Biochemist: The target is a bacterial acylphosphatase: MIRYHIIVQGRVQGVGFRYFVQYTASLLNITGTATNLDNGDVEIFAQGDNEHVDAFLARVKRGNGFSRVIECKVEELPSLEKEKSFRIV

The starting nanobody, numbered sequentially along its chain, is: EVQLVESGGGVVQPGGSLRLSCAASGFTFIPDVMYWYRQAAGIERELIASISWDGSTKYVDSVKGRFTISRDNSENTMYLQMNSLRAEDTGLYYCAAITVDFFSPDPVKSYWGQGTLVTVSS

Structure prediction before any mutation:
């Protein structure tokens, strides 16, 4: 079990990116949130099995064909005990 | 048909080096993440290193500074360079991959090779 704080920079707002992130999370059993920030970035918290969180981050970086991810800043955080879903906030 | 085939295992003295390869075939594009695992006798299989499609790597503490994972996307092959080998590195080494295909009825797939044996003995 690992938890990441991820800041995604690029053309990632207004292009369905957060829904793409949420769907990817559901497929990989990832819990957390995705939030549009005022500066145009997307903030993601993602928690799950180490292999699945790695696959989640790798896929998010690849994008959904309408988004353009330029950079991801990733920080590891302590896991939460009872997080059940991935939400767009 | 998708296959992962490991090679490069063998017998080596402590302090020696080996280079493992994992050839990936049948993938329509580069897997999202590829992994090296090892399994010593009587112990559960452990993840030791991973590499993403973009070259990002992770290692467990016991191999940091001694092992280097890399991949050649043009050949769809992953490597593990193992230096400063120790007796506790003895085991069966597996490569694995995860793919995500949104258009598949089973969109997340894991793939495993058969393993290659590494023996470090004095």
């Amino acid at each position: 079990m690992i938890r990441y704080h991820i800041i995604v920079q690029g053309r990632v707002q207004g292009v369905g990116f957060r829904y793409f992130v949420q769907y990817t999370a559901s497929l990989l059993n990832i819990t957390g949130t995705a939030t549009n920030l005022d500066n145009g970035d997307v903030e993601i918290f993602a928690q799950g099995d180490n292999e699945h969180v790695d696959a989640f981050l790798a896929r998010v970086k690849r994008g959904n064909g309408f988004s353009r991810v330029i950079e991801c800043k990733v920080e590891e955080l302590p896991s939460l005990e009872k997080e059940k879903s991935f939400r767009i906030v | 048909e998708v296959q992962l085939v490991e090679s490069g295992g063998g017998v080596v003295q402590p302090g020696g080096s080996l280079r493992l390869s994992c050839a990936a075939s049948g993938f329509t594009f580069i897997p999202d993440v590829m992994y090296w695992y090892r399994q010593a006798a009587g112990i559960e299989r452990e993840l030791i290193a991973s590499i993403s499609w973009d070259g990002s790597t992770k290692y467990v503490d016991s191999v940091k500074g001694r092992f280097t994972i890399s991949r050649d996307n043009s050949e769809n092959t992953m490597y593990l360079q193992m230096n400063s080998l120790r007796a506790e590195d003895t085991g069966l080494y597996y490569c694995a991959a995860i793919t995500v295909d949104f258009f598949s009825p089973d969109p997340v797939k894991s793939y495993w090779g058969q393993g290659t044996l590494v023996t470090v003995s004095s």

Structural biologist: All structures here, and all verdicts on whether binding rises, falls or holds, are computed rather than measured.

Biochemist: What does V100I do?

Structural biologist: Val100, in the binder's CDR3, rests against target Leu28 and hydrogen-bonds through its backbone to target Arg59. The substitution is expected to enhance affinity, so this variant becomes the incumbent, the design to build on. Ile100 keeps the bond and trades the Leu28 contact for packing against Arg59, probably using its extra carbon to reach the arginine's nonpolar stem.

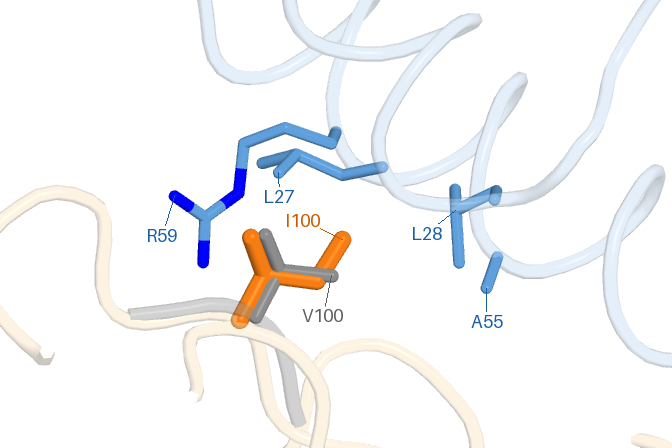
V100I, with the old side chain gray, the new one orange, and target Leu27, Leu28, Ala55 and Arg59 blue. Throughout, dashed lines are the polar contacts of just the one model drawn; the text goes by what most predictions agree on, which may be fewer bonds.

Biochemist: And W53F, in CDR2?

Structural biologist: Trp53 lies against target Ala58, Lys61 and Arg62 and hydrogen-bonds to the Ala58 backbone. Phenylalanine is expected to reduce affinity. It still meets Ala58 and Arg62, but its smaller ring misses Lys61 and lacks the indole NH for that bond, which likely explains the cost.

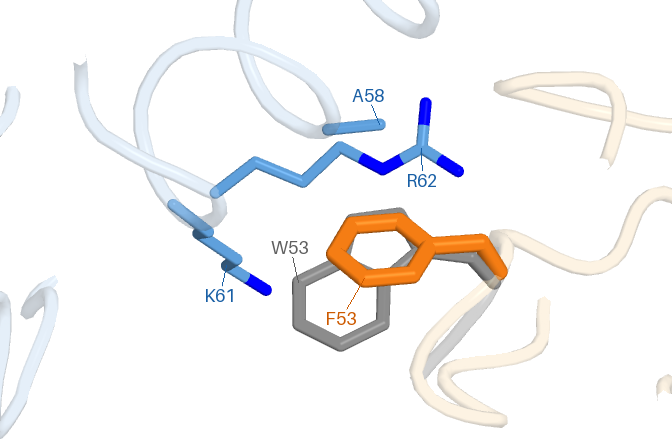
W53F beside target Ala58, Lys61 and Arg62.

Biochemist: What about I100W?

Structural biologist: Ile100 packs against target Arg59 and bonds to it through the backbone. Predicted affinity falls. Tryptophan touches target Thr24, Leu27, Leu28 and Arg59, but the bond disappears and binder Phe102 loses target Phe20 and Leu27. The bulky ring seems to gain its contacts at its neighbor's expense.

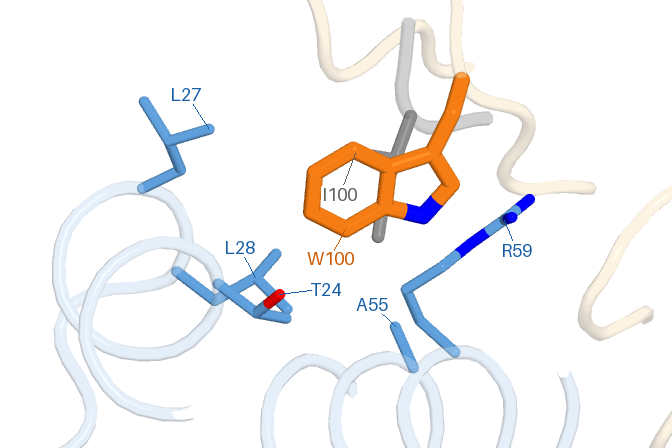
I100W among target Thr24, Leu27, Leu28 and Arg59.

Biochemist: How does V33K+S50Y+I100Y fare?

Structural biologist: Binder Val33 touches target Asp54 and Ala55, Ser50 hydrogen-bonds to that aspartate, and Ile100 engages target Arg59. The combination is expected to reduce affinity sharply. No reliable bound arrangement emerges. Crowding by the larger side chains is plausible, but no single substitution can be blamed.

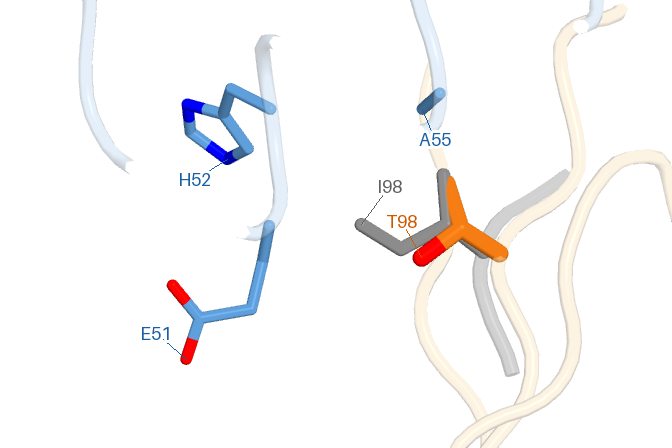
I98T near target Glu51, His52 and Ala55.

Biochemist: Before that combination in the sequence of variants comes I98T. What does it do?

Structural biologist: Ile98, in CDR3, sits against target Ala55. Threonine is expected to reduce affinity. It still touches Ala55, so the contacts offer no clear explanation, though a smaller, more polar group may cover that methyl less well.

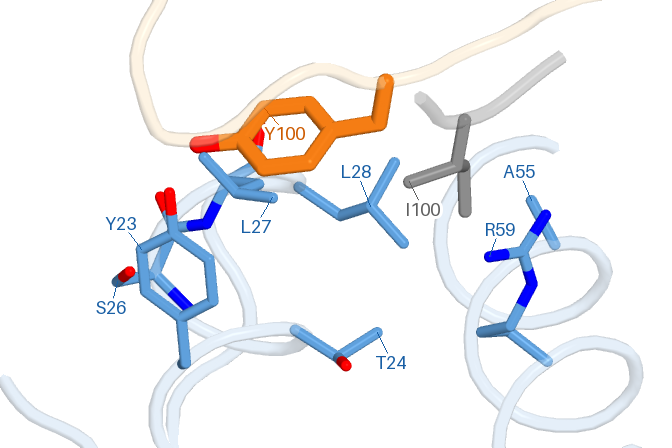
I100Y, from V33K+S50Y+I100Y, laid onto the earlier pose near target Tyr23, Leu27, Leu28 and Arg59.

Biochemist: What happens with I100L?

Structural biologist: The incumbent's Ile100 has target Arg59 as its partner. Leucine is expected to enhance affinity and is carried forward. It retains the packing and backbone bond to Arg59 while also reaching target Leu28. Branching farther from the backbone may help it span the two.

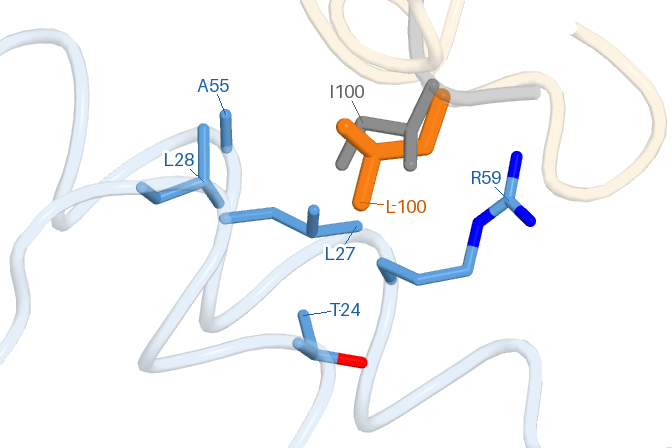
I100L among target Thr24, Leu27, Leu28 and Arg59.

Biochemist: And S52L+K58R+I98L?

Structural biologist: Binder Ser52 only grazes target Ala58. Binder Lys58 hydrogen-bonds to target Tyr4 and forms a salt bridge with target Asp54, while Ile98 touches target Ala55. Predicted affinity rises, making this the incumbent. Leu52 now lies against target Leu57, Ala58 and Lys61, Arg58 keeps the lysine's interactions and adds packing on the aspartate, and Leu98 reaches target Glu51 as well as Ala55. Fuller coverage of the helix probably helps, although the credit cannot be divided.

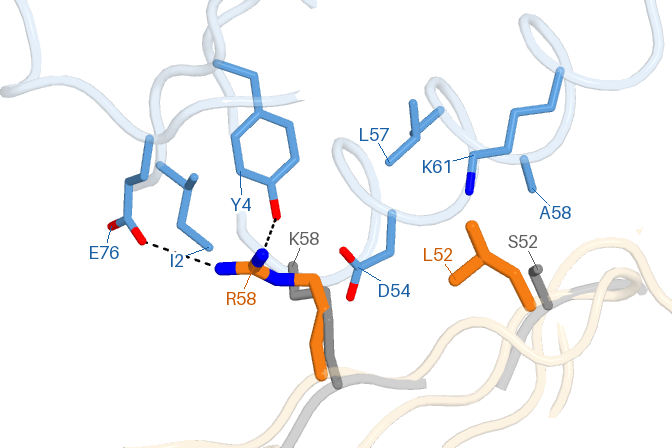
K58R and S52L with target Tyr4, Asp54, Leu57, Ala58 and Lys61.

Biochemist: What does R58A do?

Structural biologist: Binder Arg58 links target Tyr4, on a strand, with target Asp54, on a helix. Alanine is expected to reduce affinity greatly. The nanobody is modelled in a different orientation, with the new alanine against target Gly14, which suggests that the long, basic side chain anchors the original placement.

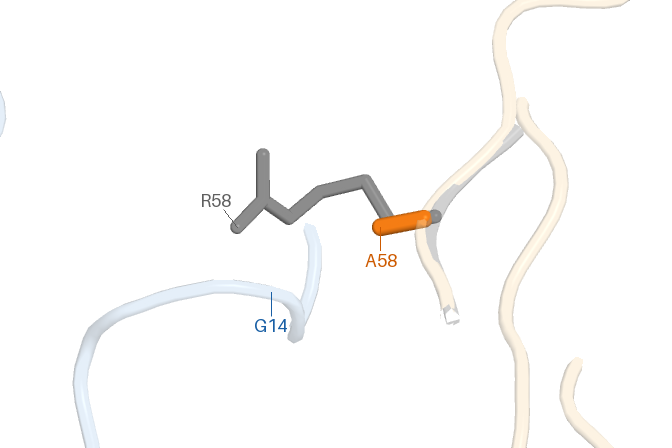
R58A near target Gly14, with the old binder laid onto the new pose.

Biochemist: How about Y35H+W53I+R58Y?

Structural biologist: Tyr35 packs against target Glu51 and bonds to its backbone, Trp53 covers target Ala58, Lys61 and Arg62, and Arg58 holds target Tyr4 and Asp54. A large drop in affinity is predicted. His35 touches target Glu51 and Asp54, Ile53 just brushes target Arg62, and Tyr58 rests on target Leu57. The old residues' hydrogen bonds and salt bridge are gone, a likely collective cause.

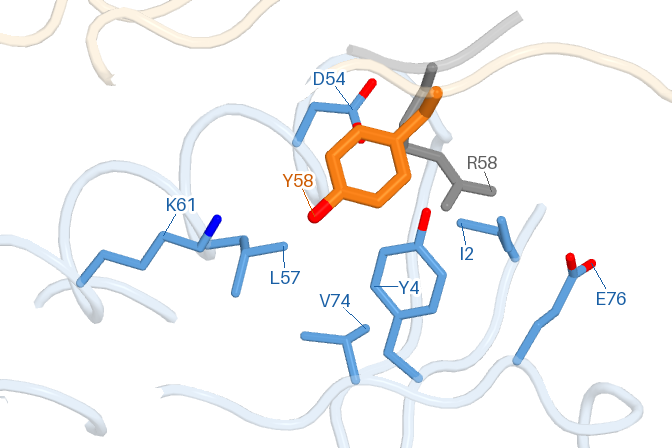
R58Y with target Tyr4, Asp54, Leu57 and Lys61.

Biochemist: And I30W, in CDR1?

Structural biologist: Ile30 hydrogen-bonds to target Arg62 through its backbone. Expected affinity is about the same, and the incumbent stays. Trp30 makes no persistent contact with the target, so that bond appears to contribute little.

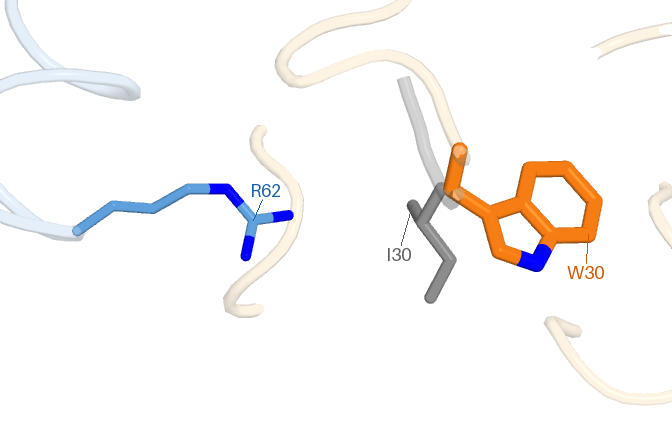
I30W beside target Arg62.

Biochemist: What comes of Y35R?

Structural biologist: Tyr35 lies on target Glu51 and bonds to its backbone. Arginine is expected to reduce affinity. It makes the same kinds of contact, so these do not explain the result. A flexible, charged chain may simply be harder to bury here than an aromatic ring.

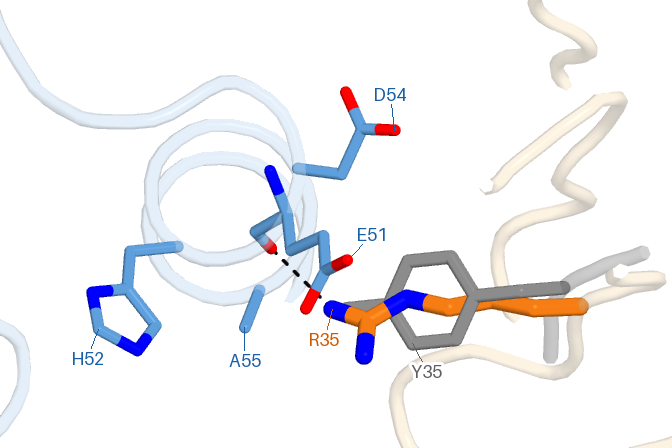
Y35R near target Glu51, His52, Asp54 and Ala55.

Biochemist: And S50N?

Structural biologist: Ser50, in CDR2, hydrogen-bonds to target Asp54. Asparagine leaves predicted affinity essentially unchanged and is not adopted. It keeps the bond, and both it and binder Leu52 now pack against that aspartate, apparently without net benefit.

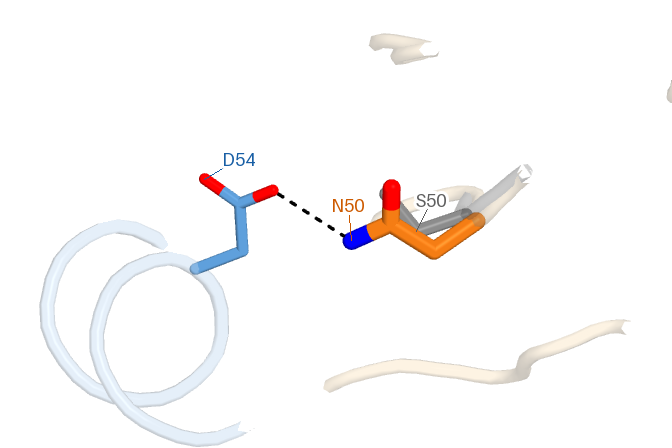
S50N beside target Asp54.

Biochemist: What about D32R?

Structural biologist: Asp32, in CDR1, forms salt bridges with target Arg59 and Arg62. Reversing its charge is expected to reduce affinity. Arg32 sits against Arg62, probably replacing attraction with repulsion. Nearby, binder Ile30 and Trp53 also lose their hydrogen bonds to the target.

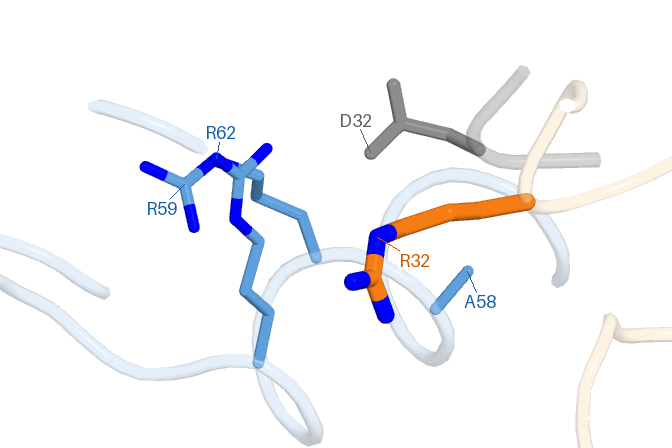
D32R with target Ala58, Arg59 and Arg62.

Biochemist: How does Y35F compare with the incumbent?

Structural biologist: Tyr35 offers target Glu51 both a ring and a hydrogen bond. Affinity is expected to hold about steady, and tyrosine stays. Phe35 keeps the packing without the bond, and binder Tyr37 gains packing on Glu51. Taken with Y35R, this suggests that the ring matters more than the hydroxyl.

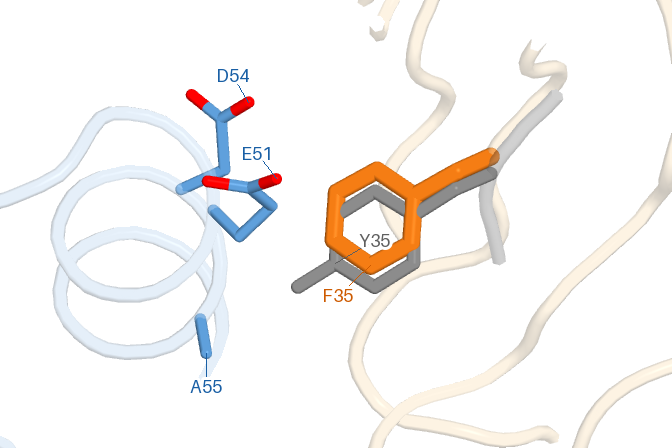
Y35F near target Glu51, Asp54 and Ala55.

Biochemist: And D54E, on the binder?

Structural biologist: The binder's own Asp54, in CDR2, forms a salt bridge with target Lys61. No appreciable change in affinity is predicted, so the incumbent stands. Glutamate preserves the bridge and adds packing on the lysine, implying that either length of acid can serve.

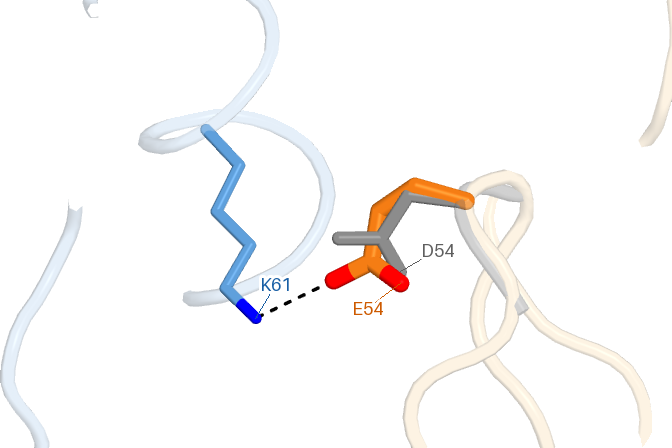
D54E beside target Lys61.

Biochemist: What does L100T do?

Structural biologist: Leu100 touches target Leu28 and Arg59, with a backbone bond to the latter. Threonine is expected to leave affinity roughly level and is not kept. It only skims Arg59, and binder Asp32 loses its salt bridge to that residue. The contacts do not explain why these losses are tolerated.

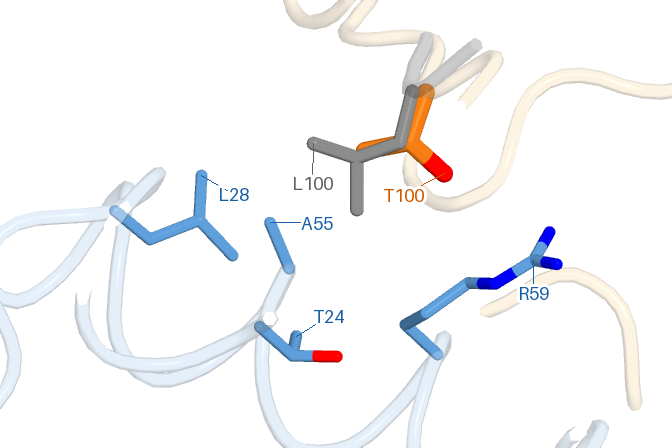
L100T among target Thr24, Leu28, Ala55 and Arg59.

Biochemist: And L100I, in this background?

Structural biologist: Again the starting point is Leu100 spanning target Leu28 and Arg59. Predicted affinity is similar, and leucine remains. Isoleucine now reaches both residues and keeps the backbone bond, so leucine's earlier advantage may depend on the surrounding sequence.

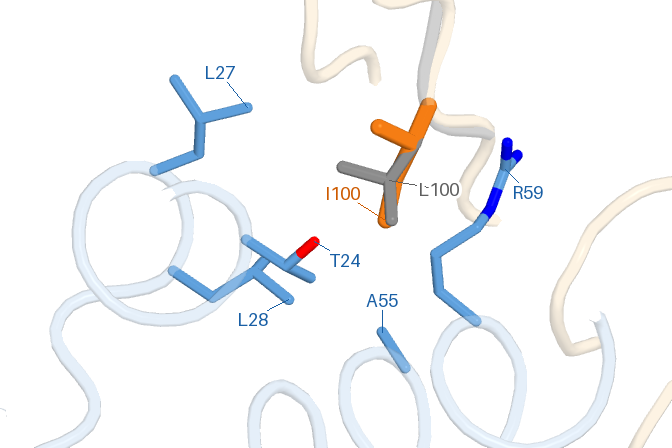
L100I among target Thr24, Leu27, Leu28 and Arg59.

Biochemist: What about R58F?

Structural biologist: Arg58 bonds to target Tyr4 and pairs with target Asp54. Phenylalanine is expected to reduce affinity severely, and the nanobody can no longer be placed with confidence. Together with R58A, this suggests that the position needs charge and hydrogen bonding, which bulk cannot replace.

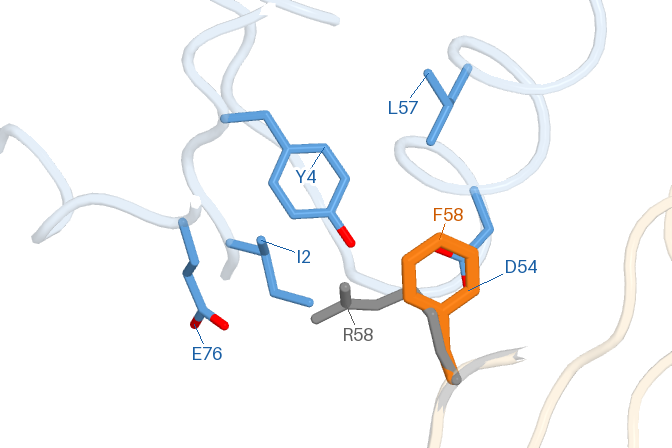
R58F laid onto the earlier pose, near target Tyr4, Asp54 and Leu57.

Biochemist: How does S50P+W53F+P107A fare?

Structural biologist: Ser50 bonds to target Asp54, Trp53 bonds to target Ala58 while covering Lys61 and Arg62, and Pro107 in CDR3 touches target Leu27. The variant is expected to reduce affinity. The new residues pack against the same partners, but the hydrogen bonds vanish, as does the one from binder Tyr37 to target Glu51. That fits the result for W53F alone, though the other substitutions may contribute.

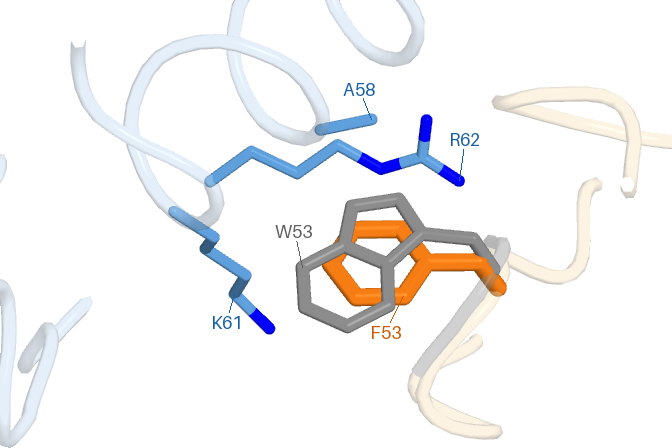
W53F with target Ala58, Lys61 and Arg62.

Biochemist: Which design comes out best overall?

Structural biologist: The incumbent, carrying S52L+K58R+I98L+V100L relative to the start. Its predicted affinity is far higher, and its interface is modelled with confidence. Its sequence is: EVQLVESGGGVVQPGGSLRLSCAASGFTFIPDVMYWYRQAAGIERELIASILWDGSTRYVDSVKGRFTISRDNSENTMYLQMNSLRAEDTGLYYCAALTLDFFSPDPVKSYWGQGTLVTVSS

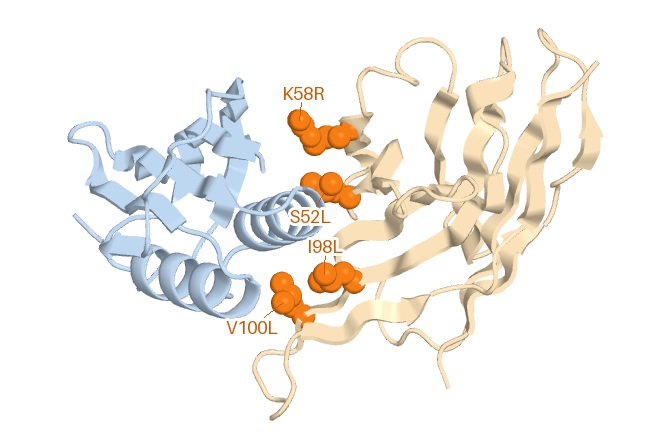
The final complex, with the target pale blue, the binder pale orange and side chains that differ from the start as orange spheres.

Biochemist: So what does this target want from a binder?

Structural biologist: The predictions favor a long, basic residue at binder position 58 to hold target Tyr4 and Asp54, and tryptophan at 53 to combine packing with a bond to the target's Ala58 backbone. They favor acids opposite the target's basic patch: aspartate at 32 for Arg59 and Arg62, and aspartate or glutamate at 54 for Lys61. Binder position 35 suits an aromatic ring against target Glu51, and 50 accepts a small hydrogen-bonding residue.

Around these, the favored design has leucines at 52, 98 and 100, while binder Phe102, Pro107 and Val108 cover the largely nonpolar helix face from target Phe20 to Leu28. The predictions argue against alanine or aromatics at binder position 58, arginine at 32 or 35, phenylalanine at 53, threonine at 98 and bulky rings at 100.